# Designing a minibinder against an actinomycete cyclase family protein

The target was a cyclase family protein from Actinomycetes. Its site centred on two strand segments, bordered by short helices and loops.

Target sequence: MDRTADLPAVVVRVTGTGQRGIDAGVLAALQVRGAAVLLHTGDDARFGSPAYAEGAHFLTRAAASWLVSQEAALLGIDAVNIDDIADAERPAHSLLLGAGIPVVEHLTGLGQLPLSGARFTAVPLRIEGLGTIPVRAFARLPG

Starting 70-residue minibinder: QNKYYFVLKKDKKTGEWRAYITKDPNFPLGDDDIKFKYDPTPRTYEKDGDTIIELPGIIQLKPSPPVEFQ

Predicted complex (target, then binder):
Amino acid sequence: MDRTADLPAVVVRVTGTGQRGIDAGVLAALQVRGAAVLLHTGDDARFGSPAYAEGAHFLTRAAASWLVSQEAALLGIDAVNIDDIADAERPAHSLLLGAGIPVVEHLTGLGQLPLSGARFTAVPLRIEGLGTIPVRAFARLPG
Amino acid sequence: QNKYYFVLKKDKKTGEWRAYITKDPNFPLGDDDIKFKYDPTPRTYEKDGDTIIELPGIIQLKPSPPVEFQ
Repeated sequence: MDRTADLPAVVVRVTGTGQRGIDAGVLAALQVRGAAVLLHTGDDARFGSPAYAEGAHFLTRAAASWLVSQEAALLGIDAVNIDDIADAERPAHSLLLGAGIPVVEHLTGLGQLPLSGARFTAVPLRIEGLGTIPVRAFARLPG
Repeated sequence: QNKYYFVLKKDKKTGEWRAYITKDPNFPLGDDDIKFKYDPTPRTYEKDGDTIIELPGIIQLKPSPPVEFQ
């Protein structure tokens, strides 16, 4: 993981759709090389309730593979998990993290970002033996 | 290999989010866990002519067990 600061942000809005899986077709027209790809599902409206995990959005295996092939710098989602919780194989985690692409889950506030033009930063503390860390991530919109 | 786990739990009496760093994410949290309040609230403000949008989240750097959301 080389850089998680000041990345060009690309927001993928899938709010209001009935499709839980965010597939490669949704991403295919985007330029994601070196970008923070932020999946805006709207699931964060249910943060802290049992409904947060029910019917949650996730990134499909094909979409994760595509993001790796296109060299996305970071993947973020405003949902409980980047994978389908029922899928014990955890393909999105395995593919993205195995390629050195960090994953930011449980984001809140993605609805405030434009689709492009913001710069995204999420810099974790370096803690030996701890691979999952809360961050005060932020996006900057130049004036 | 992870030796520590981040756990996020809402206190049902106060509504406050409590965060823990623990060696056992499946066991009721013990006295030796690191405990702190977690604020999931996004915030927006102006700084030096730019708009800053804070987006609380949880970053995963390497494969680890799922953090149980309670």

In the starting model, binder residues 50–60 formed a long strand whose backbone hydrogen-bonded to target segments Val103–Thr108 and Ile133–Leu141. The binder's following loop passed target Leu97 and Arg90, while its other strands covered Phe47, Leu130 and Pro134. All structures here, and every gain, loss or lack of change, were computed rather than measured. Each candidate was built on the running best and compared with it.

## 1. P65S

P65S was predicted to be very harmful. Binder Pro65, in the C-terminal loop, had only grazed target Arg90, and serine made no lasting contact. Binder Asn2 and Lys3 also lost their hydrogen bonds to target Gly131 and Gly129. Since proline restricts the backbone, its main role may have been to shape the loop.

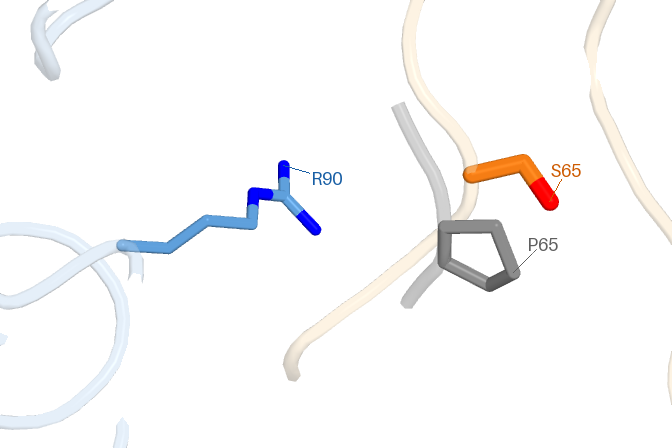
P65S beside target Arg90, with the old side chain in gray, the new one in orange and the target's residues in blue. Only one of the repeated predictions is pictured each time, with dashes for its possible hydrogen bonds; some don't hold up in repeat predictions, and the text doesn't count them.

## 2. P66T

The modelled interface deteriorated sharply with P66T. Binder Pro66 had rested against target Arg90, but the threonine variant could not be placed reliably, so its contacts were unknown. Removing the ring may have cost both that contact and the loop's stiffness.

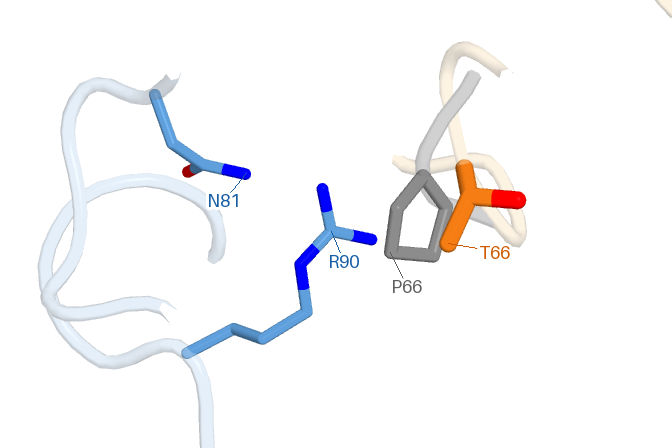
P66T with target Asn81 and Arg90.

## 3. L61D

L61D was predicted to weaken binding greatly. Binder Leu61, just past the long strand, had touched target Pro124 and made a backbone hydrogen bond with Gly131. The variant gave no trustworthy pose, plausibly because a charged carboxylate is costly to bury against a nonpolar surface.

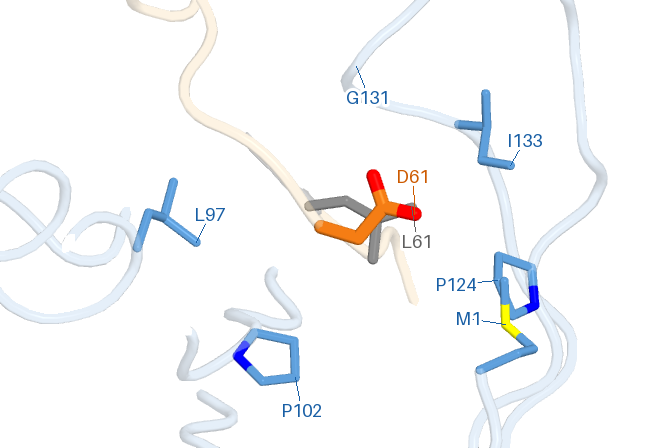
L61D among target Met1, Leu97, Pro102, Pro124, Gly131 and Ile133.

## 4. F36I

F36I was predicted to be beneficial, and the candidate became the running best. In the binder's third strand, phenylalanine had lain against target Pro134, which isoleucine hardly reached. The backbones of binder Asp39 and Thr41 gained hydrogen bonds to target Arg136, although binder Arg43 came near that like charge and binder residues 2–4 lost their hydrogen bonds to the target. The smaller side chain may have let the neighbouring loop settle differently.

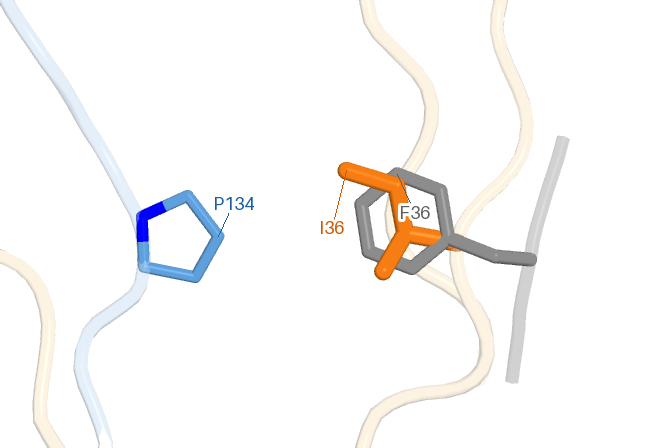
F36I beside target Pro134.

## 5. Y38E + S64H

Y38E + S64H was predicted to be neutral and was not kept. Binder Glu38 retained tyrosine's contact with target Pro134 and added a salt bridge to Arg136. Binder His64 kept the backbone hydrogen bond to target Arg90, but traded serine's hydrogen bond to Thr132 for contact with Gly131 and Thr132. The mutations may have offset each other, or each may have mattered little.

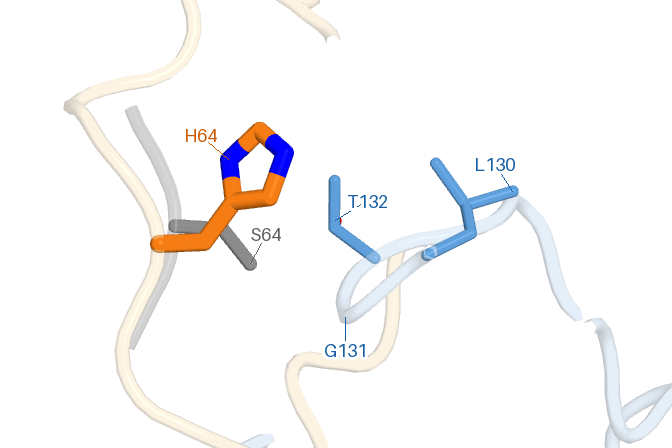
S64H with target Leu130, Gly131 and Thr132.

## 6. I34L

I34L was predicted to be deleterious. Neither side chain at this position in the binder's third strand touched the target consistently, so contacts did not explain the result. Isoleucine branches at its beta carbon and generally suits strands better than leucine, which suggested an effect on the binder's own fold.

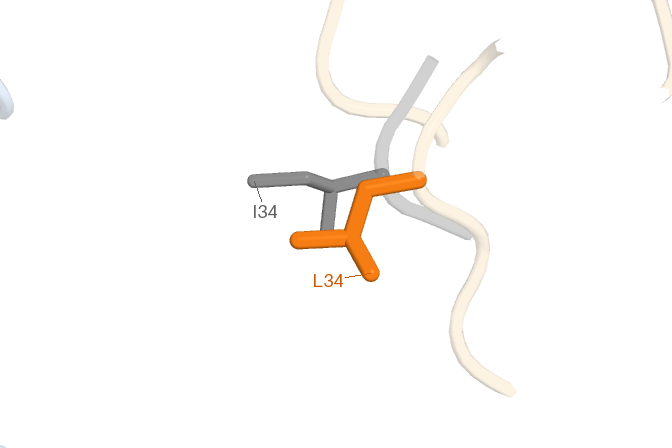
I34L, with no target residue close enough to be drawn.

## 7. I58T

With I58T, the modelled interface deteriorated. Threonine preserved the long strand's backbone hydrogen bond with target Glu105 and its contact with His106, and also reached Pro134. Elsewhere, binder Tyr4 replaced Trp17 against target Phe47 and Gly48, and binder Leu8 replaced Tyr4 against target Leu130. One possible cost was placing a hydroxyl where a nonpolar group had been.

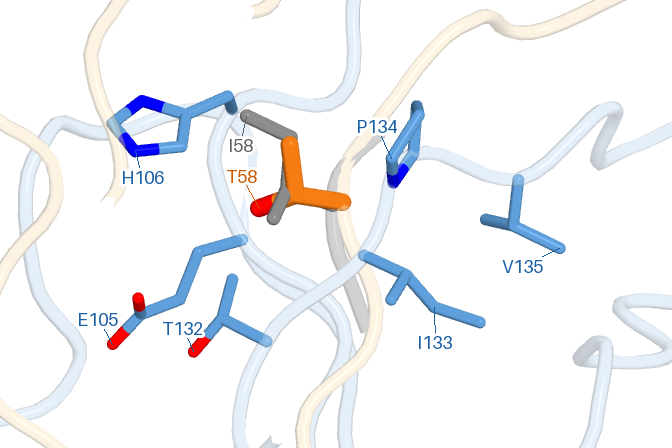
I58T with target Glu105, His106 and Thr132 through Val135.

## 8. L61Y

L61Y was predicted to be harmless, but brought no gain and was not carried forward. Tyrosine kept the contact with target Pro124 and the backbone bond with Gly131. It also touched target Met1 and hydrogen-bonded to the backbones of Leu125 and Leu130. Unlike aspartate, the aromatic ring apparently supplied enough nonpolar bulk to stand in for leucine.

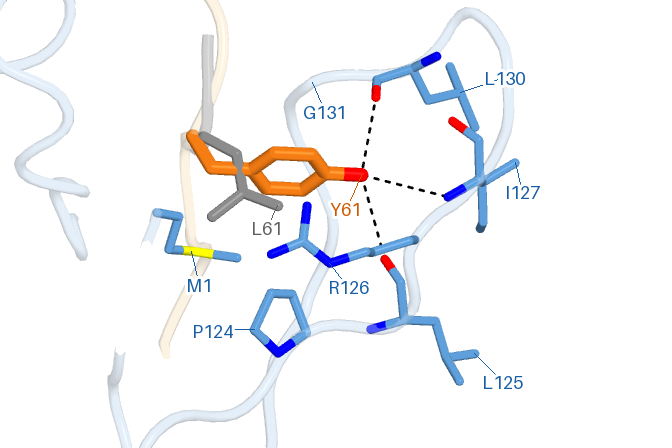
L61Y with target Met1, Pro124 through Ile127, Leu130 and Gly131.

## 9. Q60N

Q60N was predicted to strengthen binding and joined F36I in the running best. At the end of the long strand, asparagine gave up glutamine's hydrogen bond to target His93 but gained bonds to Thr132 and the Val103 backbone. The existing backbone pairing with target Val103, the bond to Glu105 and the contact with Leu97 remained. The shorter amide seemed better placed to bridge the two target segments.

Binder Tyr4, Leu8 and Trp17 shifted as in candidate 7, so that rearrangement was not itself a sign of improvement.

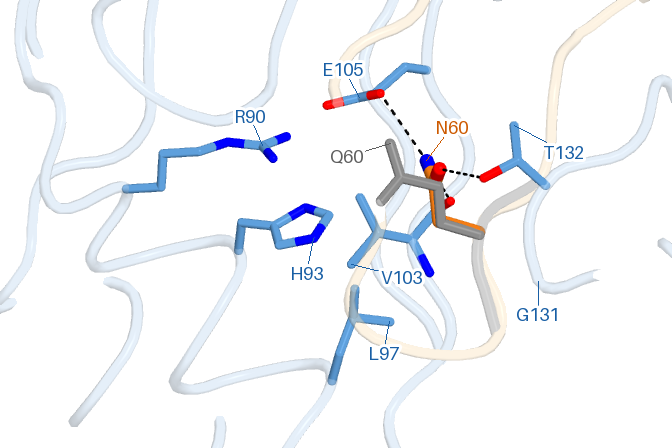
Q60N among target Arg90, His93, Leu97, Val103, Glu105, Gly131 and Thr132.

## 10. P63D

P63D was predicted to be strongly deleterious. Binder Pro63 had leaned on Leu97 in a target helix, whereas aspartate found no stable partner. Binder Ser64 also lost its backbone hydrogen bond to target His93. The charge facing leucine, a looser loop, or both could have been responsible.

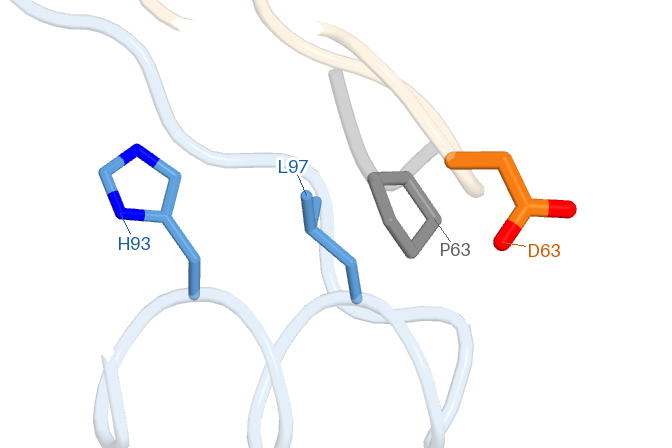
P63D near target His93 and Leu97.

## 11. P42D + P56S

Together, P42D + P56S were predicted to weaken binding severely. Binder Asp42 kept its loop's contacts with target Thr108 and Gly109 and added a hydrogen bond to Gln112. In the long strand, position 56 switched its backbone partner from target Thr108 to Ala137, while binder Leu55 took up bonding to Thr108. This hinted at disturbed strand pairing, though the loss could not be assigned to either mutation.

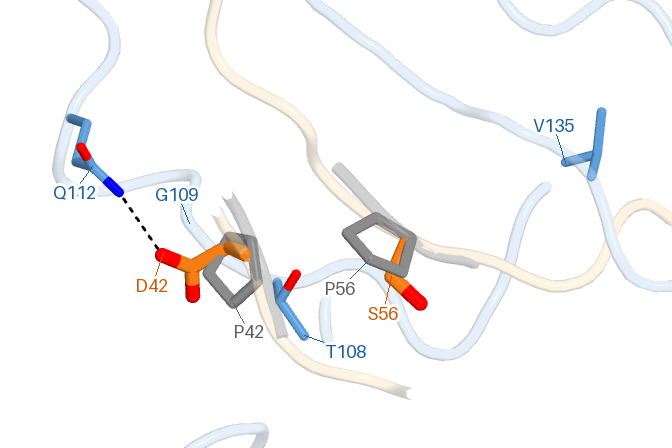
P42D + P56S with target Thr108, Gly109, Gln112 and Val135.

## 12. L61A

L61A caused a large deterioration in the modelled interface. Alanine kept the backbone bond with target Gly131 but could not reach Pro102 or Pro124. Neighbouring binder Asn60 lost its contact with target Leu97 and its added bond to Val103. Taken with the aspartate and tyrosine results, this suggested that position 61 needed a large, mostly nonpolar side chain.

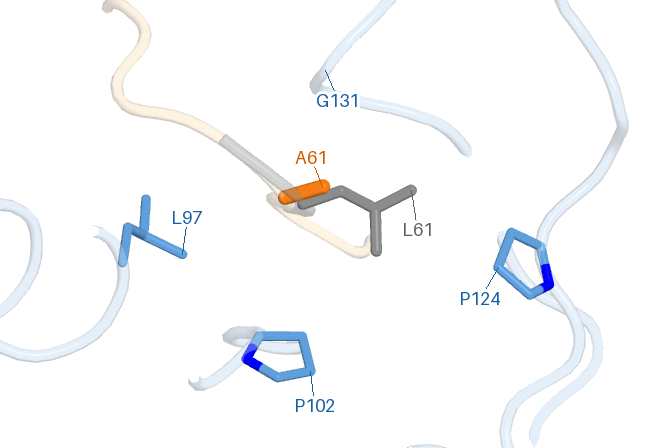
L61A with target Leu97, Pro102, Pro124 and Gly131.

## 13. P56L

P56L was predicted to be harmful. Leucine touched target Thr108, but its backbone switched to Ala137, as serine's had. Binder Pro40 lost its hydrogen bond to target Thr108, and binder Tyr38 and Pro42 lost contact with target Pro134 and Gly109, respectively. Proline probably held the strand in a shape that also let this adjacent segment dock.

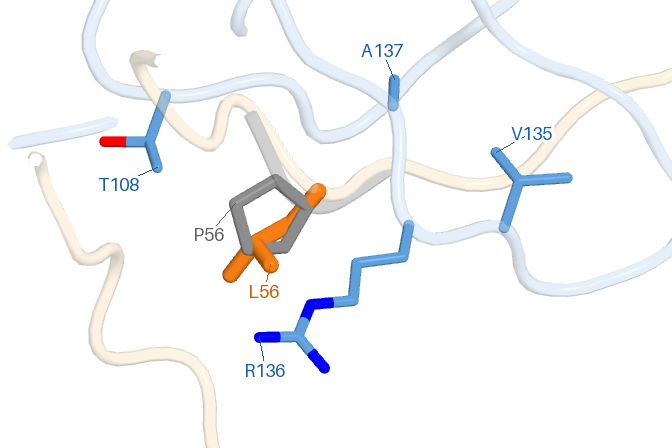
P56L with target Thr108, Val135, Arg136 and Ala137.

## 14. P63S

For P63S, the prediction was a large weakening of binding. Binder Pro63 had covered target Leu97, and the serine variant yielded no dependable model of the complex. Because uncharged serine also fared badly, losing the rigid, nonpolar ring seemed a better explanation at this position than aspartate's charge alone.

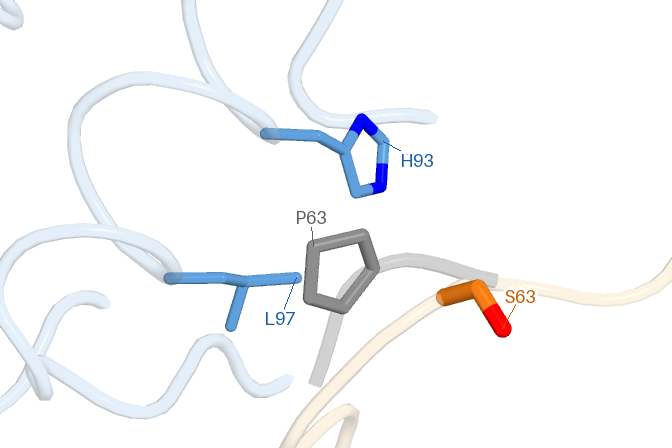
P63S near target His93 and Leu97.

## 15. I21V + G49T

The modelled interface improved with I21V + G49T, and both mutations entered the running best. In the binder's second strand, Val21 only brushed target Phe47, where isoleucine had made firmer contact, and binder Tyr38 now reached that ring. In a binder loop, Thr49 lost glycine's backbone bond with target Gly143, and binder Asp50 let go of target Pro142 and Gly143. These changes, mostly losses, did not readily explain the gain, and neither mutation was tested alone.

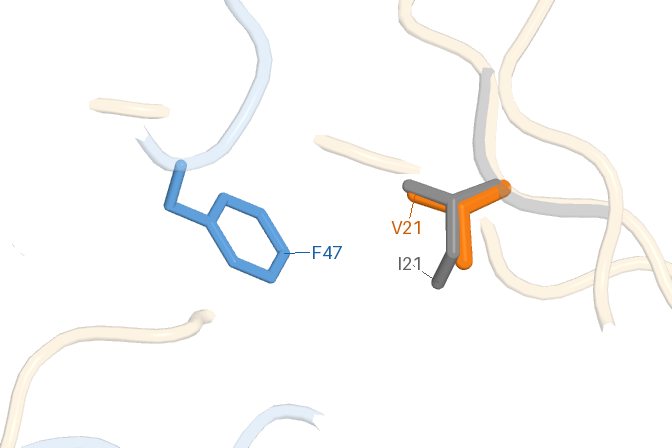
I21V beside target Phe47.

## 16. V21S

V21S was predicted to be very harmful. Serine lost valine's marginal contact with target Phe47, and binder Tyr38 came away from target Phe47 and Pro134. Restored contacts at the target's C-terminus did not compensate. A branched, nonpolar residue at position 21 may have supported the binder's sheet and helped position Tyr38.

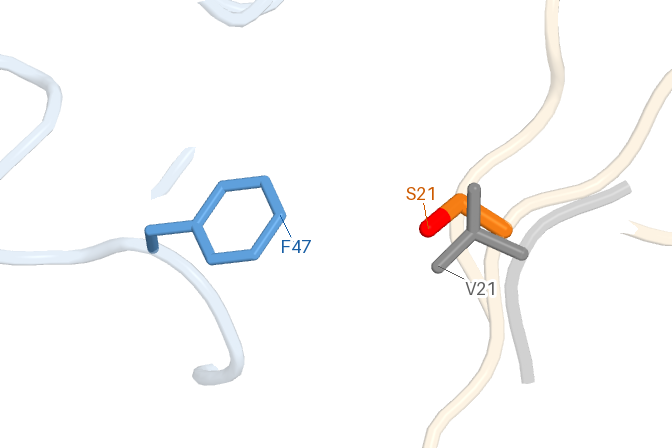
V21S beside target Phe47.

## 17. Y4W

Y4W left predicted binding about the same, so tyrosine stayed. In the binder's first strand, either ring lay against target Phe47 and Gly48, suggesting that the larger aromatic surface added little. Binder Tyr38 lost contact with target Phe47, while binder Thr49 and Asp50 regained the target's C-terminus.

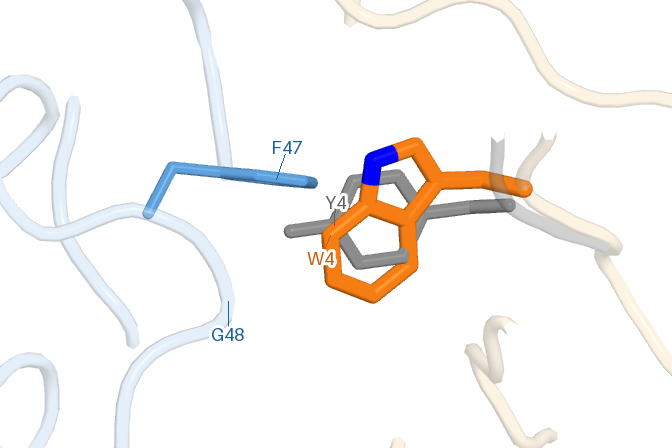
Y4W with target Phe47 and Gly48.

## 18. T51N

T51N was predicted to be highly deleterious. Near the start of the long strand, asparagine kept both the backbone bond and the packing with target Leu141. Distant binder Ser64 lost its bond to target His93, but local contacts offered no explanation. Asparagine's weaker preference for strands was a possible cause.

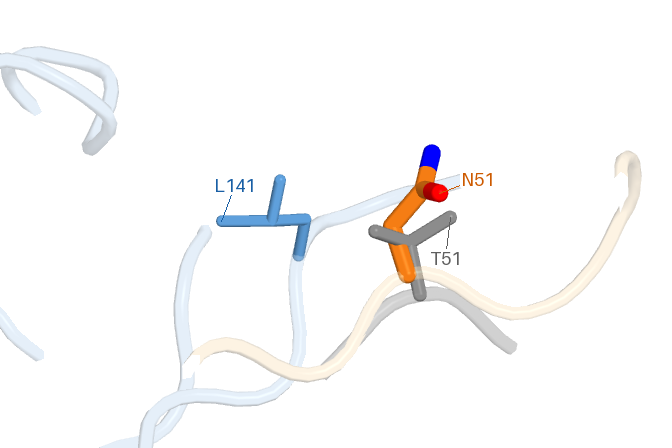
T51N beside target Leu141.

## 19. P66I

The modelled interface deteriorated greatly with P66I. Isoleucine did not maintain proline's contact with target Arg90. Binder Phe6, Asn60 and Leu61 lost contact with target Pro134, Leu97 and Pro124, respectively, although new contacts formed elsewhere. With both polar threonine and nonpolar isoleucine faring badly, the loop appeared to depend on proline's geometry.

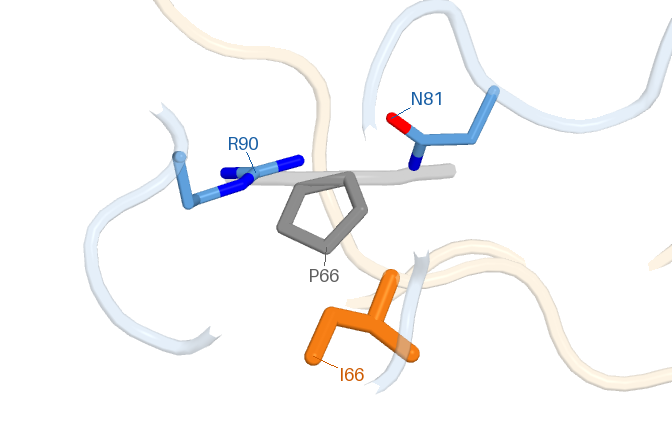
P66I with target Asn81 and Arg90.

## The overall best design

Candidate 15 was the overall best, carrying I21V + F36I + G49T + Q60N. Its interface was modelled with confidence, and it was predicted to bind far better than the starting design.

Final sequence: QNKYYFVLKKDKKTGEWRAYVTKDPNFPLGDDDIKIKYDPTPRTYEKDTDTIIELPGIINLKPSPPVEFQ

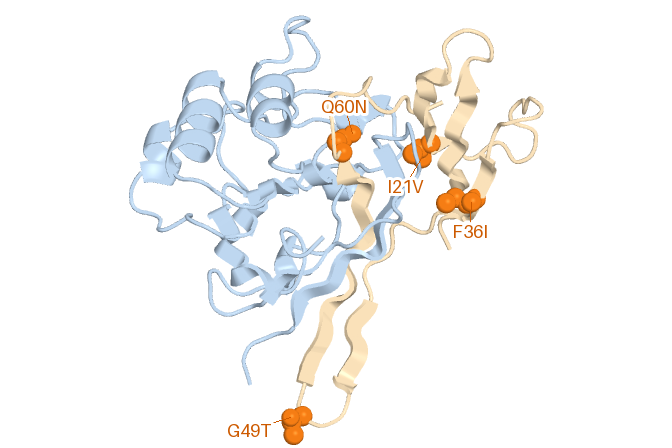
The final complex, with the target in pale blue, the binder in pale orange and side chains that differ from the start as orange spheres.

## What this target wanted from a binder

The predictions favored a long binder strand paired through its backbone with both target segments. Binder Ile52, Ile53, Leu55 and Ile59 supplied nonpolar contacts, while Asp50 and Glu54 formed salt bridges with target Arg140 and Arg136, though none of these was varied. Among tested strand positions, the models preferred threonine at 51, proline at 56, isoleucine at 58 and the short amide of asparagine at 60.

Beyond that strand, they favored leucine or tyrosine at binder position 61, against target Pro124, and prolines at 63, 65 and 66, where the loop passed target Leu97 and Arg90. The binder's other strands did well with tyrosine or tryptophan at 4, facing target Phe47, a branched nonpolar residue at 21, and isoleucine at 34 and 36.

The predictions argued against replacing the tested prolines, putting a small or charged residue at 61, or making 21 or 58 polar. They also cautioned against judging by contacts alone, since added hydrogen bonds did not always help and some residues that scarcely met the target were costly to change.